Interviewer: What surface of the target does the binder cover?

Designer: The target is an auto-transporter adhesin head GIN domain-containing protein from Odoribacteraceae. The binder, a nanobody, covers a short helix and its flanking loops, one largely hydrophobic and the other acidic. All structures and effects on binding here come from computation, not from experiments.

Interviewer: The target sequence is: MKTILIISLLLLLQVDSKDCLKSADKIILKYAGFDLETIIEITPQHFDVAFTDDCYIKIYEDSIYINKILHLLKELKVQDRDSTFGINTRAKIEIYNAGKVCNIYLDQFTVLINGIEYKNTPELCAEFEKLQAKPLDD

The starting nanobody is: QVQLQESGGGLVQAGGSLRLSCAASGYSISTYNMGWYRQAPGKEREFVAAINRRGGTIYADSVKGRFTISRDNAKNTVYLQMNSLKPEDTAVYYCAASRRLLGPYKYWGQGTQVTVSS

In silico complex, binder last:
């Protein structure tokens, strides 16, 4: 009885972490630089405060570019859980759909979507690296 | 010459409060991110709190909920309100300024001593 209850509770806690990728009416990329050094690790919670006015921003409202980003995110493969020493956040994706926002956090190697870690890809990294039009201040 | 001057340190009993001030001269802090760091004897300097140019804040876990960083750009001053002080908060507290939050800080004050007695 307890084992059945525990399994049922775990099944109820299984959430499709990519559910927010079904559609979007706007996507915002925020990029601080994958090679940027900071004195302390930047958690997902701290990203916006740490990089306010110190990151590159790109807004996509065109369906072609939105669908490109969503496709890259949908293709991500789950990261090995044994390597989860945290993400040192250097990029963020904000996905807007019907007034709701889904926040996705990245470093060069890891993408965090709704509490699940995925392996980053060269193709997704390149979308952020294209934003670097000028160097950030020292 | 850019200068930061801390004040408001002193001796306080555990559970008490102190408010530190960091007055800047030689430039406007409105274009800088500001931070507080501390160093206890025999320990490395550690992060306490930071405030970006728009007022957004980050705290070390050890002080979250007890300490509040704020800025008053018109007075060219940054504050650290420290409540519910513990003996482990005893340290020299340093104010710092930089263009990049949590990056290498370019400007540092000379520090103010905070001592929390049990």
């Amino acid at each position: 009885m307890k084992t059945i209850l525990i399994i049922s509770l775990l099944l109820l806690l299984q959430v499709d972490s990519k559910d927010c990728l079904k559609s979007a009416d706007k996507i915002i990329l925020k990029y601080a630089g994958f090679d940027l050094e900071t004195i302390i690790e930047i958690t997902p919670q701290h990203f916006d405060v740490a990089f306010t006015d110190d990151c590159y921003i790109k807004i996509y409202e065109d369906s072609i570019y939105i669908n490109k980003i969503l496709h890259l995110l949908k293709e991500l493969k789950v990261q090995d859980r044994d390597s989860t020493f945290g993400i040192n956040t250097r990029a963020k994706i904000e996905i807007y759909n019907a007034g709701k926002v889904c926040n996705i956090y990245l470093d060069q190697f890891t993408v965090l979507i709704n509490g699940i870690e995925y392996k980053n890809t060269p193709e997704l990294c390149a979308e952020f690296e294209k934003l670097q039009a000028k160097p950030l201040d020292d | 010459q850019v200068q930061l001057q801390e004040s408001g340190g002193g001796l306080v009993q555990a559970g008490g409060s102190l408010r530190l001030s960091c007055a800047a001269s030689g430039y406007s802090i409105s274009t800088y991110n500001m931070g507080w760091y501390r160093q206890a004897p025999g320990k490395e300097r550690e992060f306490v709190a930071a405030i970006n140019r728009r007022g957004g804040t980050i705290y070390a876990d050890s002080v979250k909920g007890r300490f509040t960083i704020s800025r008053d750009n018109a007075k060219n001053t940054v504050y650290l309100q420290m409540n519910s002080l513990k003996p482990e908060d005893t340290a020299v507290y340093y104010c710092a300024a930089s263009r990049r939050l949590l990056g290498p800080y370019k400007y540092w004050g000379q520090g103010t001593q905070v001592t929390v007695s049990s």

Numbering runs sequentially along each chain, with no antibody scheme. How do they meet?

Designer: The binder's I58 and L101 rest on the target's helix at V49 and A50. Its R53 and R54 form salt bridges with the target's D53 and D54, while its L102 makes a backbone hydrogen bond with the target's I39.

Interviewer: We begin with N to H at position 33, in CDR1, and L to F at position 101, in CDR3. What happens?

Designer: N33 only grazes the target's D54, and L101 lies against its V49 and A50. The variant ranks higher and becomes the working design. H33 hydrogen-bonds to D54, while F101 keeps both helix contacts. The new bond may help, but neither edit is tested alone.

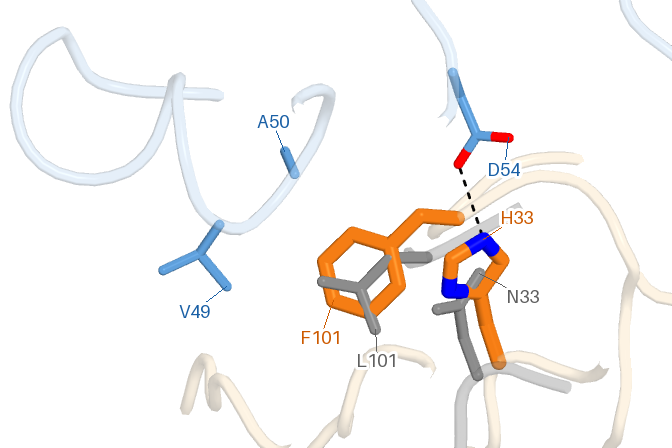
L to F at position 101 and N to H at position 33 near the target's V49, A50 and D54, with old side chains gray, new ones orange and target residues blue. Here and below, any dashes link polar atoms that lie close in one sampled model; the text counts only contacts that most of the models share.

Interviewer: How about R to Y at position 100, F to L at position 101 and K to G at position 106, all in CDR3?

Designer: R100 now touches the target's L136, F101 covers the helix, and K106 has no lasting contact. The combination is predicted to be neutral, so the working design stays. Y100 meets the target's D54 and L101 holds the helix, but the binder's R54 stops resting against the target's D53. Gains and losses may cancel.

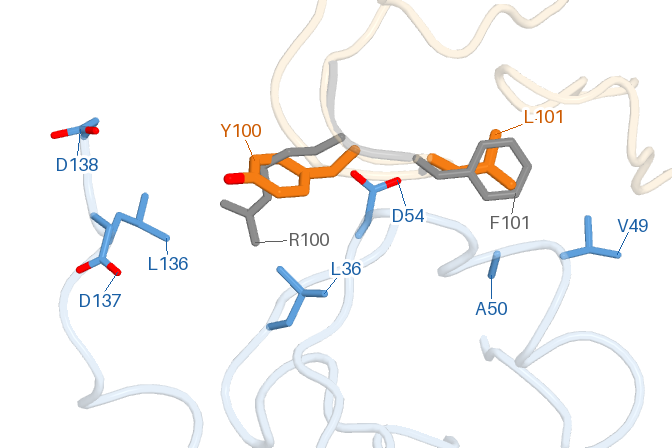
F to L at position 101 and R to Y at position 100, with the target's L36, V49, A50, D54 and L136.

Interviewer: And R to Y at position 100, G to S at position 103 and K to G at position 106?

Designer: R100 and K106 start as before, and G103 skims the target's E37 and I39. This variant is expected to be a much stronger binder, and all three edits carry forward. Y100 lies against the target's L36 and D54 and hydrogen-bonds to its E37 backbone. The binder's P104 gains contact with E37 and I39, and its Y105 bonds to E37. S103 itself hardly touches, so it may help by shaping the loop, though the previous variant also differs at position 101.

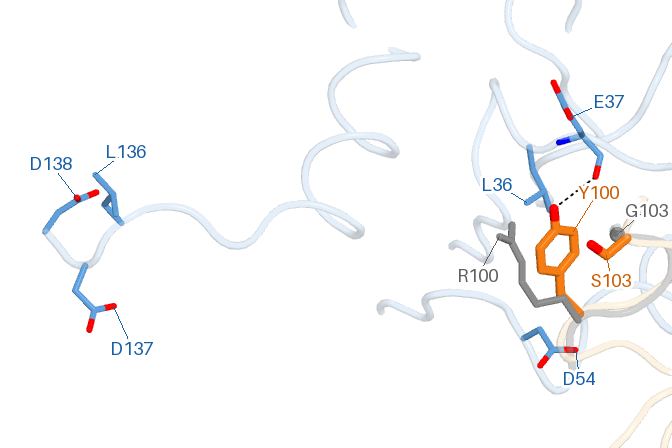
R to Y at position 100 and G to S at position 103, with the target's L36, E37, D54 and L136.

Interviewer: What about I to L at position 29, H to N at position 33 and F to L at position 101?

Designer: I29, in CDR1, has no stable contact, H33 bonds to the target's D54, and F101 sits on V49 and A50. The calculation favors this variant, making it the working design. N33 and L101 keep those interactions and L29 stays off the interface, so the contacts don't explain the gain. Evidently the earlier histidine and phenylalanine are dispensable in this setting.

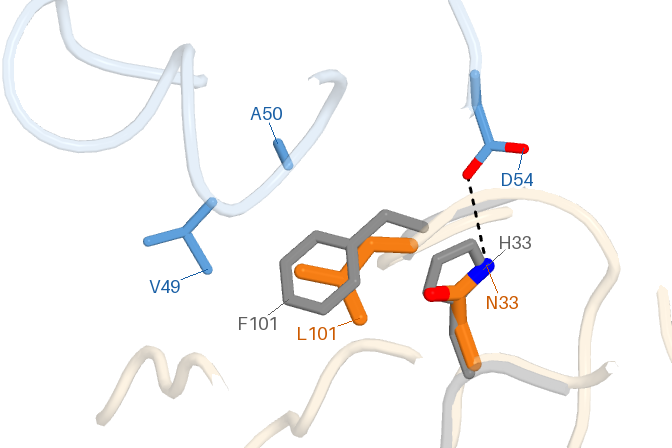
F to L at position 101 and H to N at position 33, beside the target's V49, A50 and D54.

Interviewer: Take N to S at position 33 with, in CDR2, G to N at position 56 and I to F at position 58.

Designer: N33 bonds to the target's D54, G56 brushes V49, and I58 leans on H46 and V49. The variant ranks far lower, with no reliable placement on the target. Serine may be too short, or the larger CDR2 residues may crowd the helix.

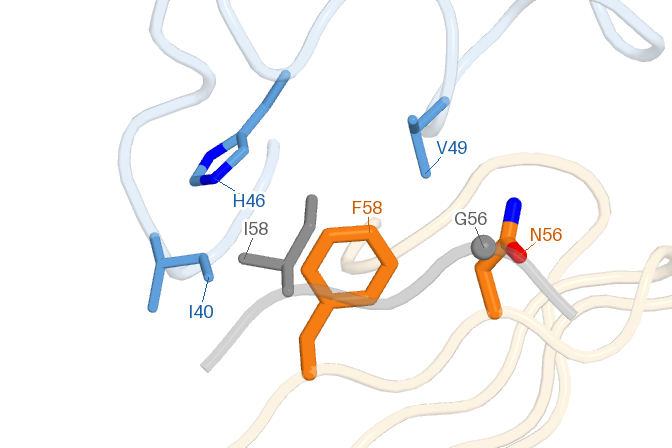
I to F at position 58 and G to N at position 56, with the target's I40, H46 and V49.

Interviewer: What of I to V at position 58, L to I at position 101 and Y to D at position 105?

Designer: I58 and L101 share the target's helix, and Y105 bonds to its E37. The edits are predicted to be strongly deleterious, and the binding mode becomes uncertain. Aspartate could repel E37, and the helix contacts may also suffer.

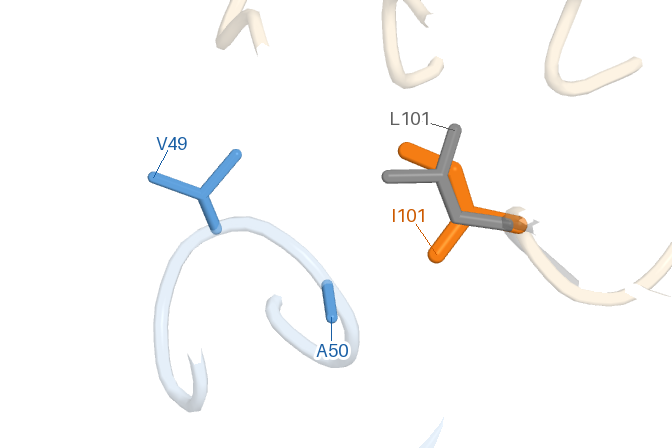
L to I at position 101, by the target's V49 and A50.

Interviewer: Suppose we take L to V at position 101 and L to M at position 102.

Designer: L101 spans the target's V49 and A50, while L102 touches I40 and bonds to the I39 backbone. A much weaker binder is expected. M102 keeps its predecessor's interactions and adds the target's I42, but V101 loses V49. Valine's shorter reach may cost more than the added contacts return.

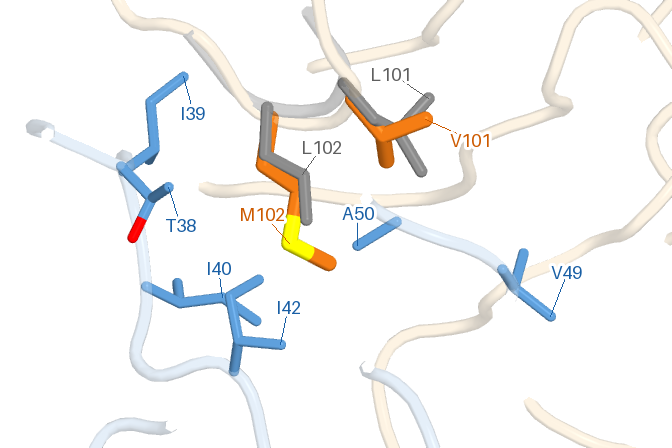
L to M at position 102 and L to V at position 101, with the target's I39, I40, I42, V49 and A50.

Interviewer: And I to N at position 58 with L to F at position 101?

Designer: Both original residues rest on the target's V49. The calculation heavily disfavors the pair and finds no dependable pose. Since earlier working designs accommodate F101, the likelier problem is a polar asparagine on a hydrophobic patch.

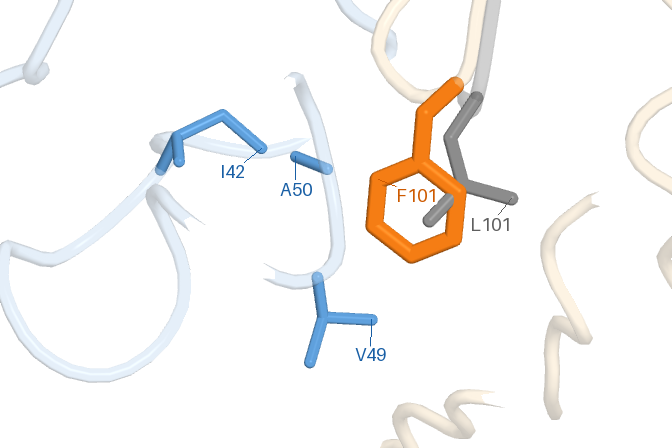
L to F at position 101 near the target's I42, V49 and A50, with the variant laid onto the earlier design's pose.

Interviewer: How do R to E at position 53, G to M at position 56 and L to F at position 101 fare?

Designer: R53, in CDR2, bonds to the target's D53 backbone and forms a salt bridge with its D54. G56 skims the helix and L101 rests on it. The variant falls far down the ranking. M56 and F101 both contact the target's V49, but E53 puts a negative charge near its D53. Repulsion replacing attraction probably hurts.

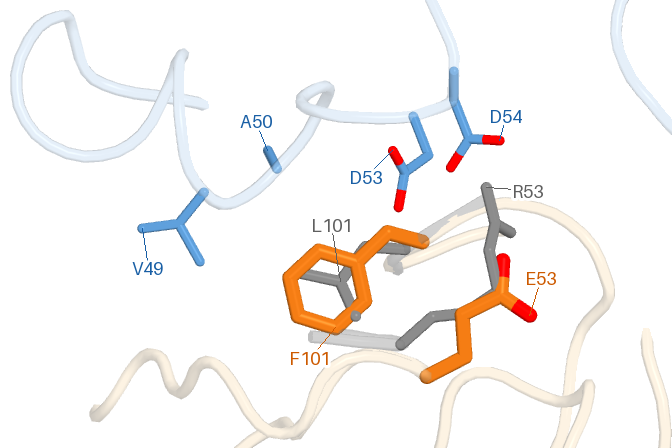
L to F at position 101 and R to E at position 53, with the target's V49, A50, D53 and D54.

Interviewer: Consider G to L at position 56 and Y to N at position 100.

Designer: G56 grazes the target's V49, and Y100 spans its L36, E37 and D54. The predicted effect is severely deleterious, with no trustworthy pose. Asparagine probably cannot bridge the two loops as tyrosine does, although leucine might also crowd the helix.

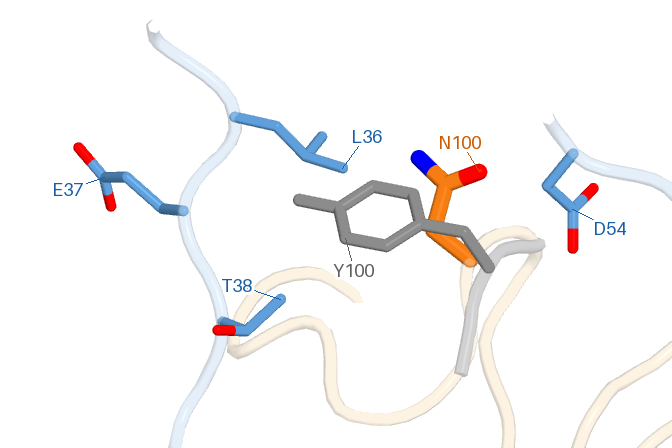
Y to N at position 100, among the target's L36, E37, T38 and D54.

Interviewer: What comes of R to A at position 53, R to N at position 99 and P to Y at position 104?

Designer: R53 pairs with the target's D54, R99 only brushes it, and P104 lies against E37 and I39. This variant is strongly disfavored by the calculation. A53 makes no lasting contact, Y104 keeps only I39, and the binder's Y105 lets go of E37. Weakened holds on both target loops could explain it.

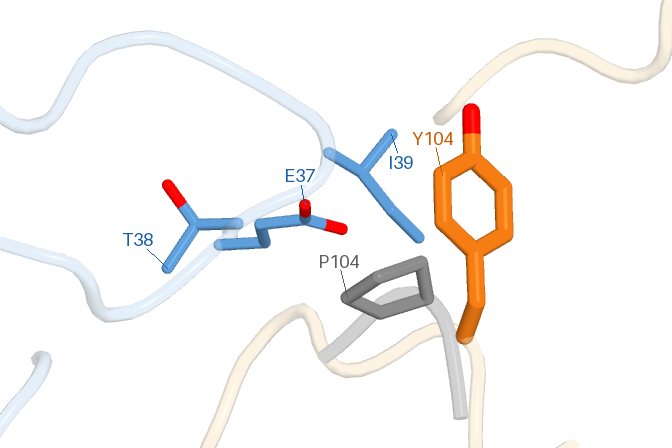
P to Y at position 104, next to the target's E37, T38 and I39.

Interviewer: And L to I at position 101, P to N at position 104 and Y to K at position 105?

Designer: L101 covers the target's V49 and A50, while P104 and Y105 both meet its E37. Binding is expected to be much weaker. I101 loses V49, N104 loses E37, and K105 finds no steady partner despite its positive charge. Shape seems to matter here beyond charge or hydrophobicity.

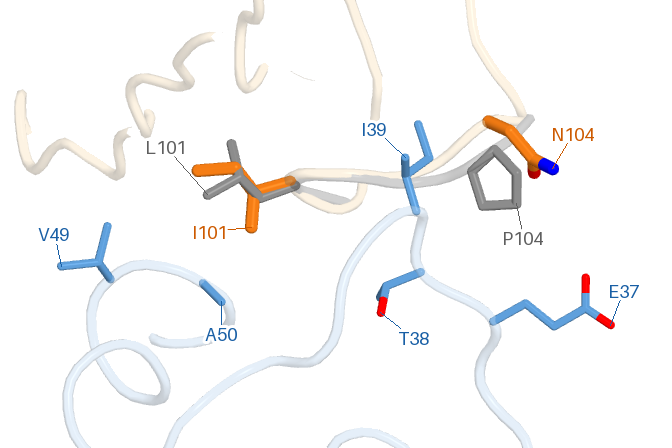
L to I at position 101 and P to N at position 104, with the target's E37, I39, V49 and A50.

Interviewer: What about I to V at position 58, P to L at position 104 and Y to N at position 105?

Designer: I58 touches the target's H46 and V49, and the other two hold its E37. The variant ranks much lower and cannot be placed with confidence. Losing proline's rigidity and tyrosine's reach may loosen CDR3, though valine could contribute.

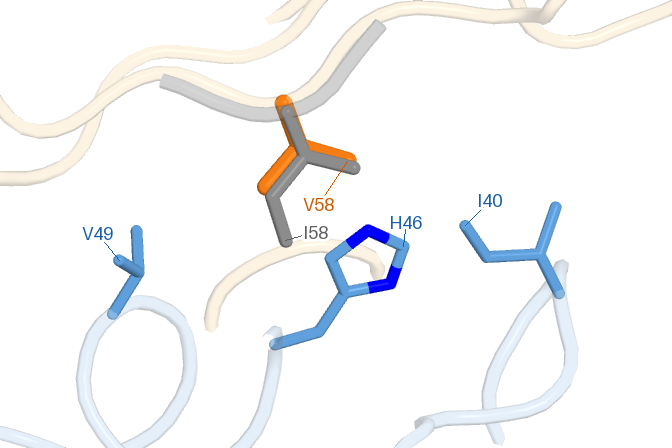
I to V at position 58, with the target's I40, H46 and V49.

Interviewer: Take R to K at position 53, T to S at position 57 and L to V at position 101.

Designer: R53 grips the target's D53 and D54, T57 skims V49, and L101 covers V49 and A50. The calculation disfavors this variant, though less sharply. K53 keeps the salt bridge but loses the backbone bond, and V101 again misses V49. Retaining the charge may soften the loss.

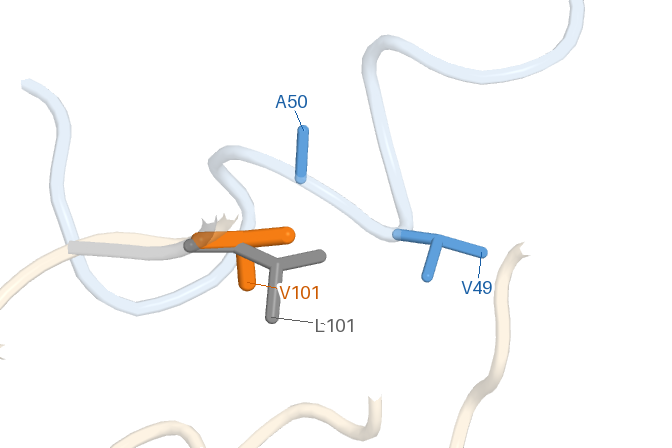
L to V at position 101, beside the target's V49 and A50.

Interviewer: How about L to P at position 102, P to A at position 104 and Y to F at position 105?

Designer: L102 bonds to the target's I39 backbone, P104 rests on E37 and I39, and Y105 bonds to E37. The set is predicted to be highly deleterious, leaving the pose unresolved. Proline lacks a backbone NH and phenylalanine lacks a hydroxyl, so both hydrogen bonds may be at risk.

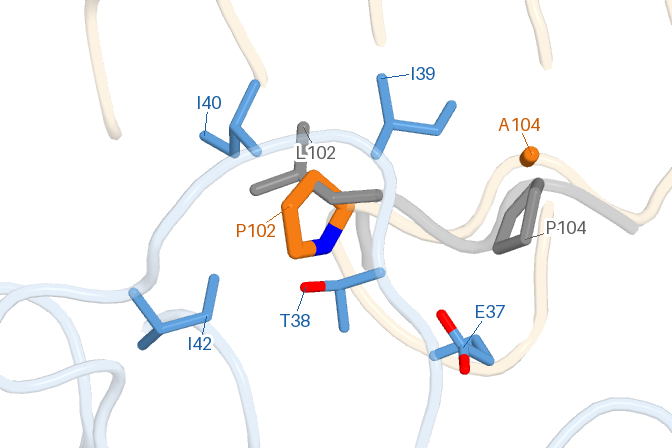
L to P at position 102 and P to A at position 104, with the target's E37, I39 and I40.

Interviewer: And Y to F at position 100, L to F at position 101 and Y to D at position 105?

Designer: Both tyrosines hydrogen-bond to the target's E37, and L101 sits on its helix. The result ranks far lower. F101 keeps the helix contacts, but F100 retains only the target's D54, and D105 has no stable contact. Losing both links to E37 is a plausible cause.

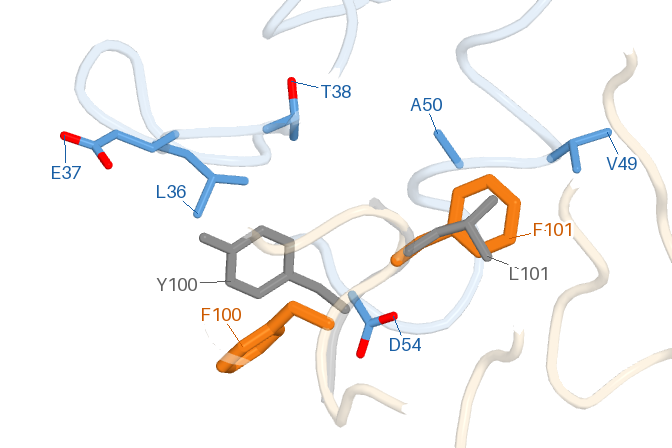
Y to F at position 100 and L to F at position 101, with the target's L36, E37, V49, A50 and D54.

Interviewer: What of I to E at position 58, Y to W at position 100 and S to P at position 103?

Designer: I58 rests on the target's helix, Y100 bridges its loops, and S103 grazes E37 and I39. The calculation strongly disfavors the variant and gives no convincing pose. A charge against the target's V49, a bulkier ring or a constrained backbone could each be responsible.

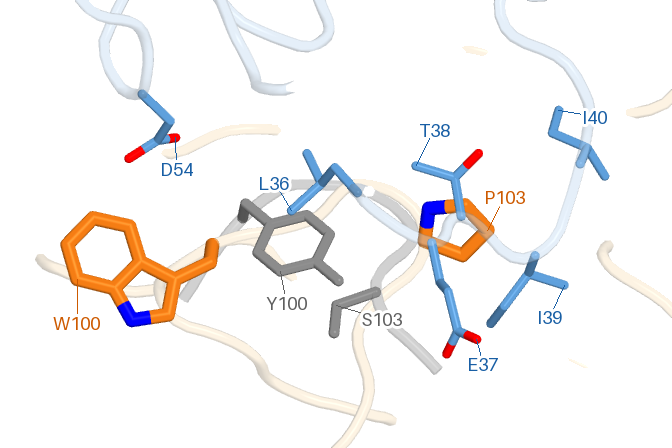
Y to W at position 100 and S to P at position 103 near the target's L36, E37, I39 and D54, with the variant laid onto the earlier design's pose.

Interviewer: And R to Q at position 53, R to F at position 99 and S to N at position 103?

Designer: R53 holds the target's D53 and D54, while R99 and S103 make only glancing contact. A far weaker binder is expected. F99 and N103 remain peripheral, and Q53 merely brushes D53. The missing salt bridge is the likeliest reason.

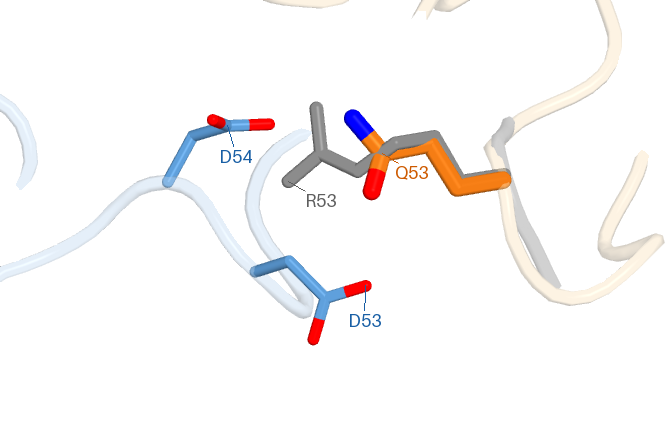
R to Q at position 53, with the target's D53 and D54.

Interviewer: Which design is best overall?

Designer: The working design from the fourth variant, which ranks far above the start and has a confidently predicted interface. Its net edits are I to L at position 29, R to Y at position 100, G to S at position 103 and K to G at position 106.

Its sequence is: QVQLQESGGGLVQAGGSLRLSCAASGYSLSTYNMGWYRQAPGKEREFVAAINRRGGTIYADSVKGRFTISRDNAKNTVYLQMNSLKPEDTAVYYCAASRYLLSPYGYWGQGTQVTVSS

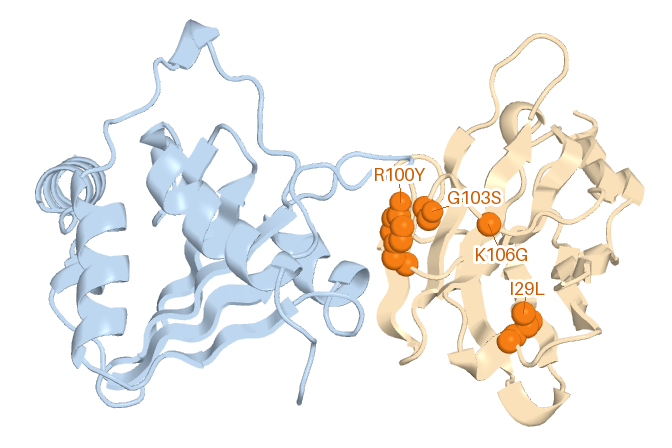
The whole final complex, with the target pale blue, the binder pale orange and side chains that differ from the start as orange spheres.

Interviewer: What does this target want from a binder?

Designer: With edits always grouped, individual preferences are inferences. At the target's aspartates, the predictions favor arginine at binder position 53, supported by R54 and a hydrogen-bonding residue at 33. On the helix, they favor isoleucine at 58 and leucine, or possibly phenylalanine, at 101. Along the target's loop from L36 to I40, they favor tyrosines at binder positions 100 and 105, proline at 104 and the backbone bond from L102, with the framework's Y37, F47 and W108 adding hydrophobic contact. They argue against removing the positive charge at 53, putting polar residues at 58, using valine or isoleucine at 101, and giving up the tyrosines that hold the target's E37.